# Designing a minibinder for a DUF6396 protein

The target is a DUF6396 domain-containing protein from Massilia.

Target sequence: MALAGAYLKAERCDAEEAMVMCAYKQGHGPAAYDLGVTARLFKNFAAALEYYQAGTRFGSKESAAALMFIFDTEEWSLRDKQDQVALREIGIMPDTERKSRYDQISDALDLNPDLKLIRLDQVLPLPPAELPTWKGIQDVIEPDPEGPPSY

Starting binder: MDLSELSDKDMQREFARRLREAPPEDRRAVAAEILRAVAESDSRFLRAEIASLFPELYPELKAIERRRRR

Predicted complex (target, then binder):
């Protein structure tokens, strides 16, 4: 069942686009991904990256994969030259390490979409921030300091 | 855990490889063929990634998606 079909019954939002924004504000990963896709198609790359980063934080493996491909040197050469320039102007360049980290996160979310990526912004701050070192995916998934969450 | 099925990520890697291996003058035609194939799939990710690489194909994608919904 499509996510859009599910939230049309919510009655909290009046239009389909407004419903996606409403779901995003509530932390729904698929909504964040959809907003990122739309922003990217309208060439609002800064917003697209922010939506994809939020989507990754919310558990969207598709958002993580989209970010992985944005930093992928091999896909970069296929992009429109104007898009390459626009991305570089906001500090986005091919980056093998960022690609690798998002690739690993996307795989982890594929296996467990409920992962809590508490430290995502600390290990993968969006450019122009410098990329800090990390020891691996465990640095994104911090142990629960208050004990296991109640489910 | 290597529970292998060809993921959407791996499909996109393969599509990108095909596009890079094609002569530059043929890439738009190859992208259009890929778009038609992924437009019949349930994967919004693959459709979005191809349309992002070739934005001029977005109207064709929307037309295909409207026909599928009908």
């Amino acid at each position: 069942m499509a996510l859009a079909g599910a939230y049309l019954k919510a009655e909290r939002c009046d239009a389909e686009e407004a419903m996606v924004m409403c779901a995003y504000k509530q932390g729904h990963g698929p909504a964040a991904y959809d907003l990122g896709v739309t922003a990217r198609l309208f060439k609002n790359f800064a917003a697209a990256l922010e939506y994809y980063q939020a989507g990754t934080r919310f558990g969207s493996k598709e958002s993580a994969a989209a970010l992985m491909f944005i930093f992928d040197t091999e896909e970069w050469s296929l992009r429109d030259k104007q898009d390459q320039v626009a991305l570089r102007e906001i500090g986005i360049m091919p980056d093998t390490e960022r690609k690798s980290r998002y690739d690993q996160i996307s795989d982890a979310l594929d296996l467990n979409p409920d992962l809590k990526l508490i430290r995502l912004d600390q290990v993968l701050p969006l450019p122009p921030a410098e990329l800090p070192t990390w020891k691996g995916i465990q640095d994104v998934i911090e142990p629960d300091p208050e004990g296991p969450p109640s489910y | 855990m290597d529970l292998s099925e060809l993921s959407d990520k791996d499909m996109q890697r393969e599509f990108a490889r095909r596009l890079r291996e094609a002569p530059p003058e043929d890439r738009r035609a190859v992208a259009a063929e890929i778009l038609r194939a992924v437009a019949e799939s349930d994967s919004r990710f693959l459709r979005a990634e191809i349309a992002s690489l070739f934005p001029e194909l977005y109207p064709e994608l929307k037309a295909i998606e409207r026909r599928r919904r009908r």

Every structure and binding effect described here is computed rather than measured.

## Arginines facing target Leu78 and Asp34

The first design makes two binder mutations, Arg27→Met and Arg44→Phe. Arg27, in helix 2, rests on target Leu78, while Arg44, in helix 3, forms a salt bridge with target Asp34. Together they are expected to reduce affinity greatly, so the starting binder remains the incumbent, the best design so far. The variant cannot be placed reliably on the target. Losing the charge pair may matter, but neither mutation is tested alone.

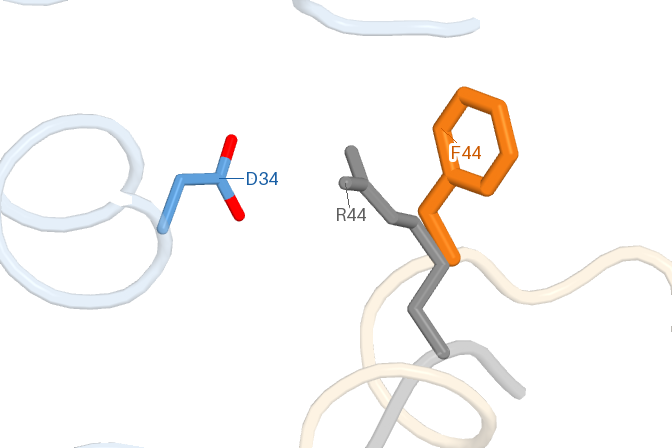
Arg44→Phe, overlaid on the earlier pose, with the old side chain gray, the new one orange and target Asp34 blue. Here and below, any dashes link polar atoms that lie close in one sampled model; the text follows the consensus of the predictions, so the two can differ.

## Around target Phe69 and Leu78

Ala16→Ile enlarges a helix 1 residue that touches only target Glu75. This is expected to enhance affinity, and the design becomes the incumbent. Ile16 reaches target Phe69, Glu74, Glu75 and Leu78. Binder Arg20 gains a hydrogen bond to target Ser77, though binder Gln12 loses its bond to target Glu75. The branched hydrocarbon probably fills space that alanine left empty; even glutamates offer nonpolar stems to lean on.

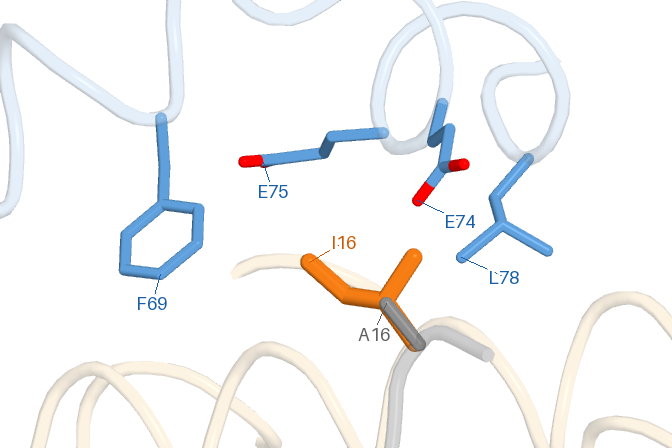
Ala16→Ile among target Phe69, Glu74, Glu75 and Leu78.

Next come Arg13→Lys and Arg44→Lys. Arg13, in helix 1, lies against target Phe69 and pairs with target Asp103; Arg44 pairs with target Asp34. The predicted effect is reduced affinity. The binder shifts, and although Lys44 keeps its salt bridge, Lys13 retains only the Phe69 contact. Lysine may lack the reach of arginine at position 13, but either mutation could be responsible.

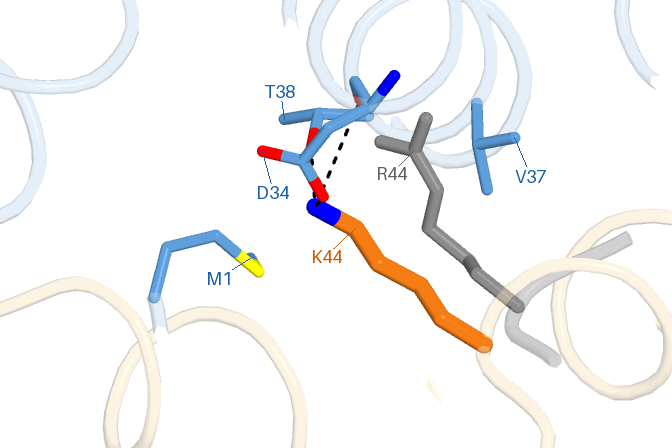
Arg44→Lys near target Asp34, Val37 and Thr38, with the old binder overlaid on the new pose.

Ile16→Met and Leu19→Phe alter successive turns of helix 1, where Ile16 spans target Phe69, Glu74, Glu75 and Leu78, and Leu19 also meets Leu78. Affinity is expected to fall sharply. Both new residues touch only target Leu78. Flexible methionine may fill the space poorly, or the added ring may hold the helix away.

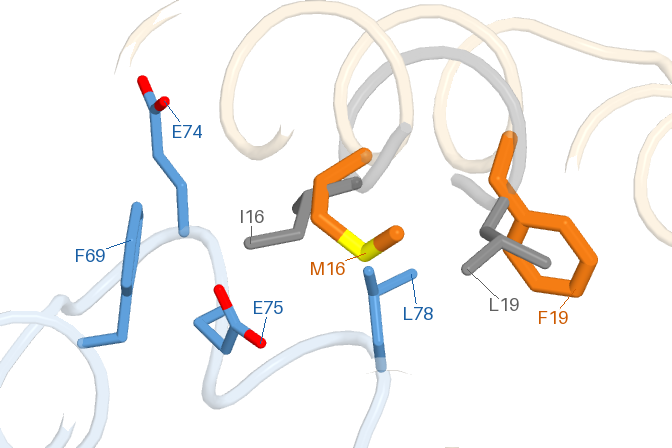
Ile16→Met and Leu19→Phe with target Phe69, Glu74, Glu75 and Leu78.

## Contacts with target Leu41 and Phe69

In helix 4, Pro55→Leu replaces a residue touching target Leu41. The mutation is expected to reduce affinity. Leu55 finds no lasting partner, and several contacts elsewhere disappear, despite new hydrogen bonds to target Arg40. Proline's rigid backbone may help position this helix.

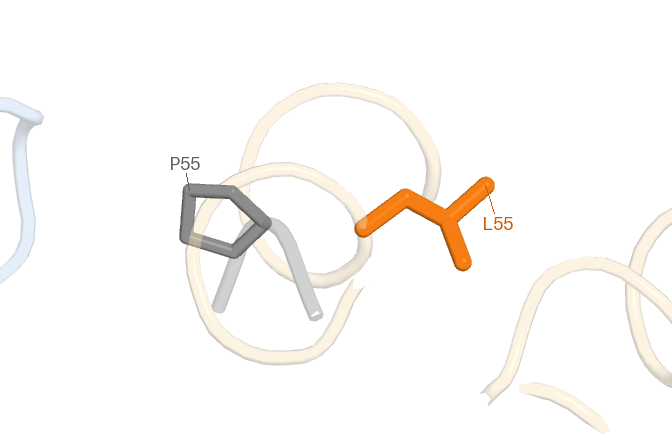
Pro55→Leu, with the old binder overlaid on the new pose and no target residue near enough to draw.

Gln12→Tyr puts a ring where helix 1 meets target Phe69. Predicted affinity is essentially unchanged, and the incumbent stays. Tyr12 keeps that contact and adds a hydrogen bond to target Glu75. Such a bond may gain little because both partners must give up bonds to water.

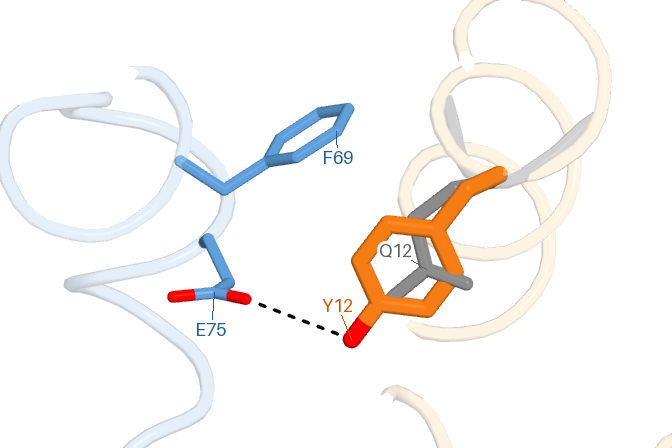
Gln12→Tyr beside target Phe69 and Glu75.

Tyr58→Glu changes another helix 4 residue resting on target Leu41. Reduced affinity is expected. Glu58 makes no persistent contact, and binder Ala48 and Glu49 both lose touch with target Tyr33. An added negative charge may be unwelcome near this acid-rich site, or may unsettle the neighboring helix.

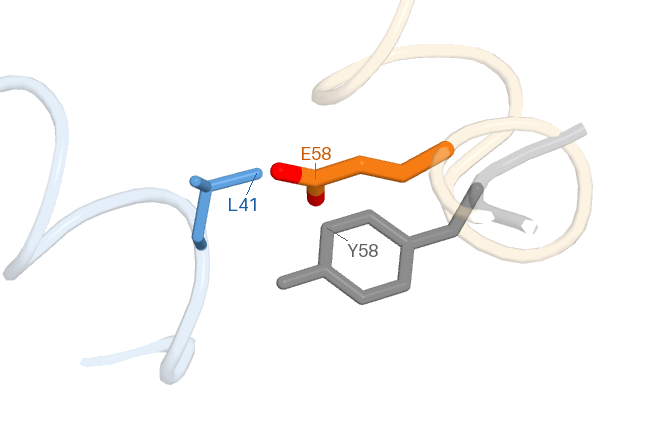
Tyr58→Glu and target Leu41, with the old binder overlaid on the new pose.

## Along helix 1, from target Asp103 to Leu78

Lys9→Pro replaces a lysine that lies along target Ala65, Met68 and Ser106, forms salt bridges with target Asp103 and Asp107, and hydrogen-bonds to the Asp103 backbone. It is expected to reduce affinity severely. No dependable bound arrangement emerges. Proline removes the positive charge and can distort a helix, and either effect could contribute.

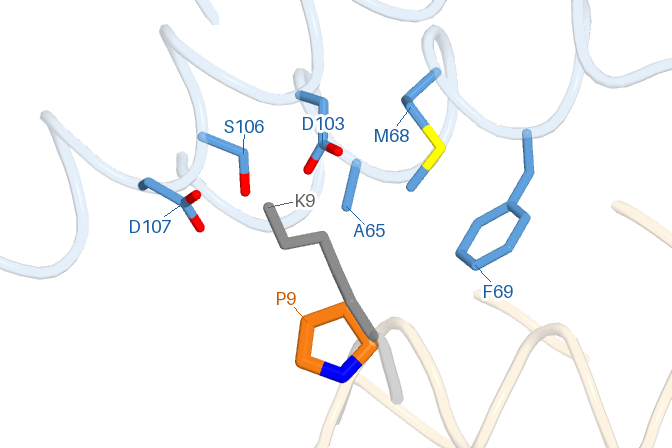
Lys9→Pro, overlaid on the earlier pose, near target Met68, Asp103 and Asp107.

Farther along the helix is Arg20→Phe. The arginine contacts target Glu74 and Leu78, with a salt bridge to the former and a hydrogen bond to target Ser77. The prediction is for reduced affinity. Phe20 touches Glu74 and Ser77 without those polar bonds, and binder Ile16 loses target Leu78. The rigid ring may disturb its neighbor's fit.

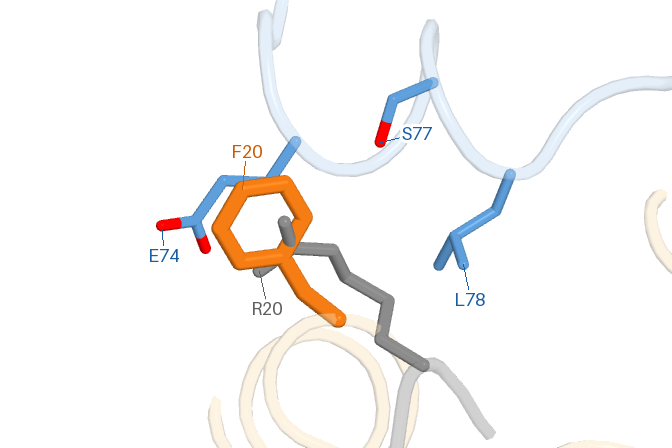
Arg20→Phe with target Glu74, Ser77 and Leu78.

Ile16→Tyr brings a ring into the space bounded by target Phe69, Glu74, Glu75 and Leu78. This design is expected to reduce affinity markedly. Tyr16 keeps all but Glu74, while binder Arg20 parts from target Ser77 and Leu78. The space probably suits a compact, branched shape, larger than alanine but smaller than tyrosine.

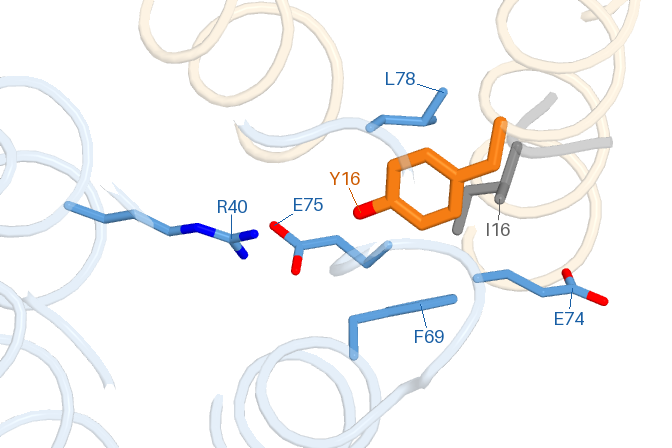
Ile16→Tyr among target Arg40, Phe69, Glu74, Glu75 and Leu78.

## Around target Tyr33 and Ala65

Phe45→Lys swaps out the helix 3 ring nestled among target Tyr33, Glu62, Ala65 and Phe69. Affinity is predicted to drop. Lys45 touches only Tyr33, and binder Ala48 loses target Tyr33 and Val37. A thin, charged chain seems a poor substitute for a broad nonpolar face, even with a glutamate nearby.

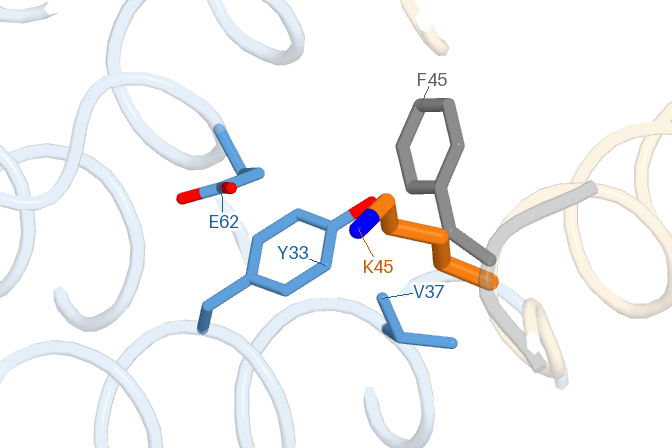
Phe45→Lys near target Tyr33, Val37 and Glu62, with the old binder overlaid on the new pose.

Lys9→Phe revisits the lysine that runs past target Ala65 and Met68 to Asp103 and Asp107. A large reduction in affinity is expected. Again the binder has no reliable placement. Phenylalanine is compatible with a helix, so this result and the proline one together suggest that lysine's charge and slender shape matter.

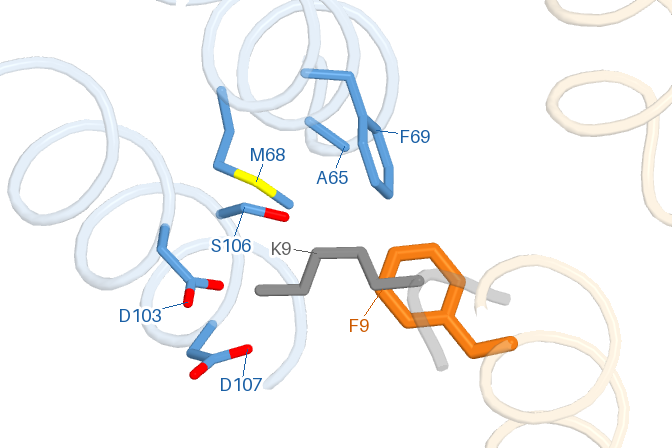
Lys9→Phe, overlaid on the earlier pose, near target Ala65, Met68, Asp103 and Asp107.

In helix 3, Glu49→Leu replaces a residue that hydrogen-bonds to target Tyr33, pairs with target Arg40 and touches target Ala66. The mutation is expected to reduce affinity steeply. Leu49 settles against target Phe69 and Glu75 as the binder shifts. Binder Arg44 now reaches target Asp107, while binder Lys9 loses target Ala65, Met68 and its bond to the Asp103 backbone. A nonpolar residue here may favor an arrangement that compromises helix 1.

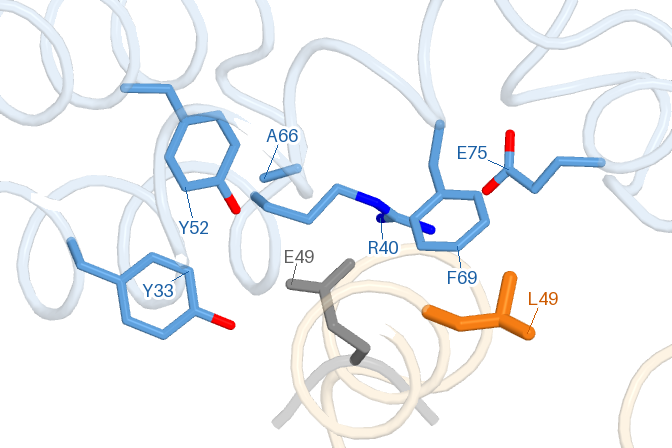
Glu49→Leu among target Tyr33, Arg40, Ala66, Phe69 and Glu75.

Phe45→Asn sets a small amide where the ring meets target Tyr33, Glu62, Ala65 and Phe69. It is expected to reduce affinity. Like lysine, asparagine retains only Tyr33, supporting the idea that this patch needs a large hydrophobic surface.

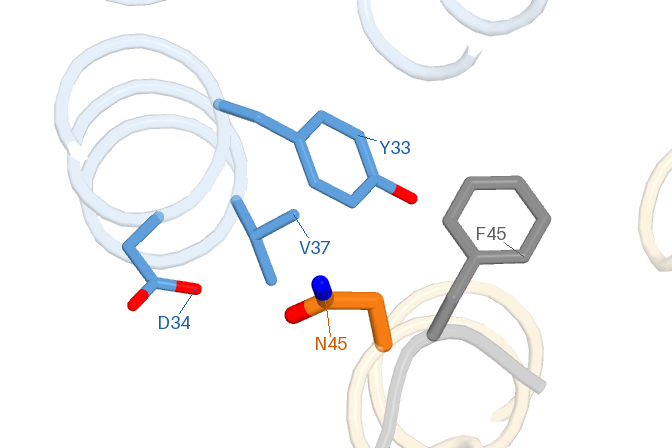
Phe45→Asn near target Tyr33, Asp34 and Val37, with the old binder overlaid on the new pose.

## Around target Glu74, Glu75 and Leu78

Arg20→Ser shortens the side chain that engages target Glu74, Ser77 and Leu78. Affinity is expected to hold about steady, and the incumbent is kept. Ser20 merely grazes Leu78, and the salt bridge and hydrogen bond are gone. Those bonds therefore seem to add little, pointing to the ring itself as phenylalanine's likely problem here.

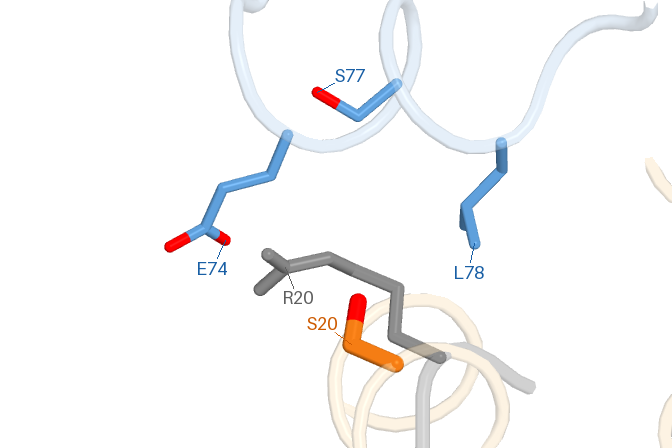
Arg20→Ser with target Glu74, Ser77 and Leu78.

The next design combines Glu49→Gln with Tyr58→Met. Glu49 engages target Tyr33, Arg40 and Ala66, and Tyr58 leans on target Leu41. The pair is expected to enhance affinity, and both join Ile16 in the new incumbent. Gln49 trades the old contacts for a hydrogen bond to target Glu75, Met58 has no stable target partner, and binder Phe54 reaches target Leu78. In the starting design, Glu49 lay close to the like-charged target Glu75, so an amide may relieve repulsion while staying polar, as leucine could not. Still, neither mutation can be credited separately.

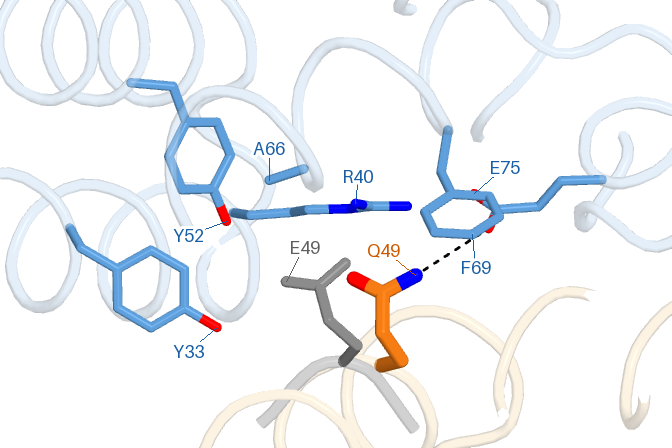
Glu49→Gln among target Tyr33, Arg40, Ala66, Phe69 and Glu75.

Gln12→Thr arrives with Lys62→Glu. Gln12 touches target Phe69, whereas Lys62, in helix 4, has no regular contact with the target. Together they are expected to reduce affinity greatly. Thr12 still meets Phe69 and Glu62 remains unengaged, so the contacts do not explain the result.

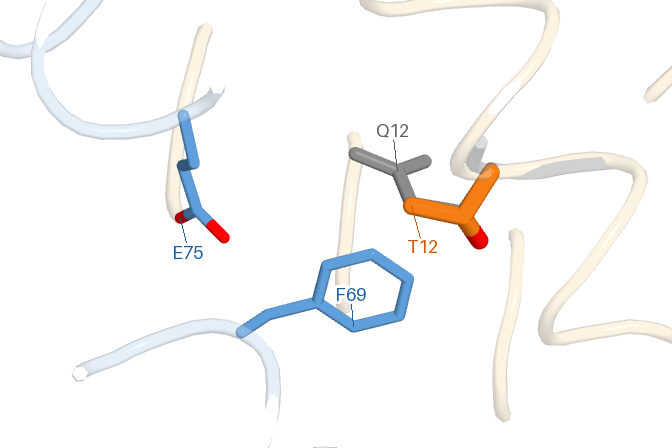
Gln12→Thr beside target Phe69 and Glu75.

Leu19→Tyr enlarges a helix 1 residue lying against target Leu78. Predicted affinity falls sharply. The variant cannot be positioned with confidence. An aromatic ring may be too bulky here, which would also fit the earlier design containing Phe19.

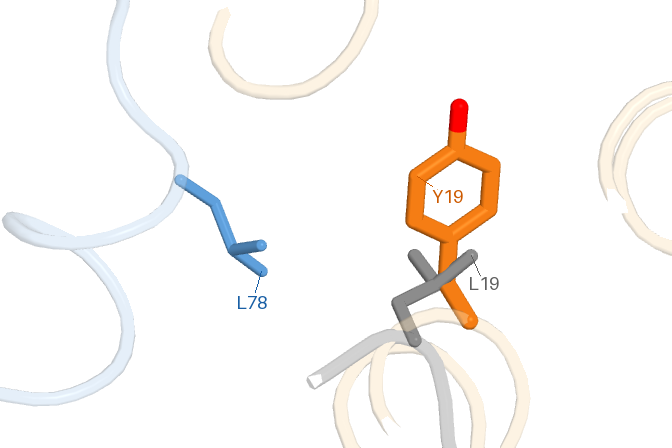
Leu19→Tyr beside target Leu78.

## The interface as a whole

The best design carries Ala16→Ile, Glu49→Gln and Tyr58→Met. Together they are expected to enhance affinity greatly over the start, and the interface is modelled with confidence.

Final binder: MDLSELSDKDMQREFIRRLREAPPEDRRAVAAEILRAVAESDSRFLRAQIASLFPELMPELKAIERRRRR

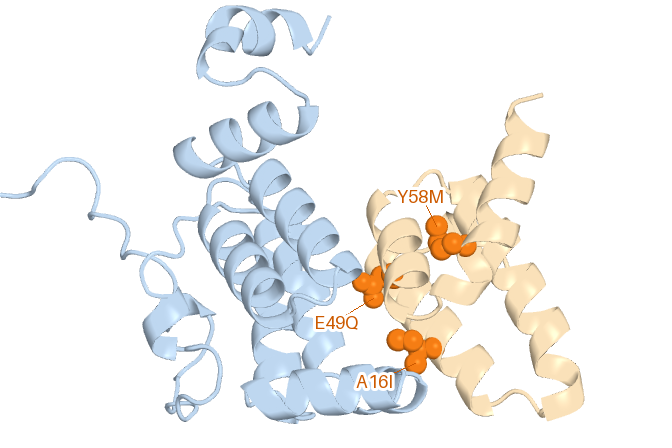
The final complex, with the target pale blue, the binder pale orange and the mutated side chains as orange spheres.

The predictions favor an interface carried by binder helices 1 and 3. Positive side chains meet the target's aspartates: Lys9 at Asp103 and Asp107, Arg13 at Asp103, and Arg44 at Asp34, though the arginines are tested only in paired mutations. Hydrophobic residues need fitting shapes: branched Ile16 between target Phe69 and Leu78, Leu19 against Leu78, and aromatic Phe45 between target Tyr33 and Phe69. At binder position 49, a neutral hydrogen-bonding residue facing target Glu75 is favored, at least alongside Met58. Binder position 12 tolerates tyrosine, and position 20 tolerates serine.

In the binder, the predictions argue against replacing Lys9 or Pro55, and against aromatic rings at 16, 19 or 20, polar residues at 45, leucine at 49 and glutamate at 58.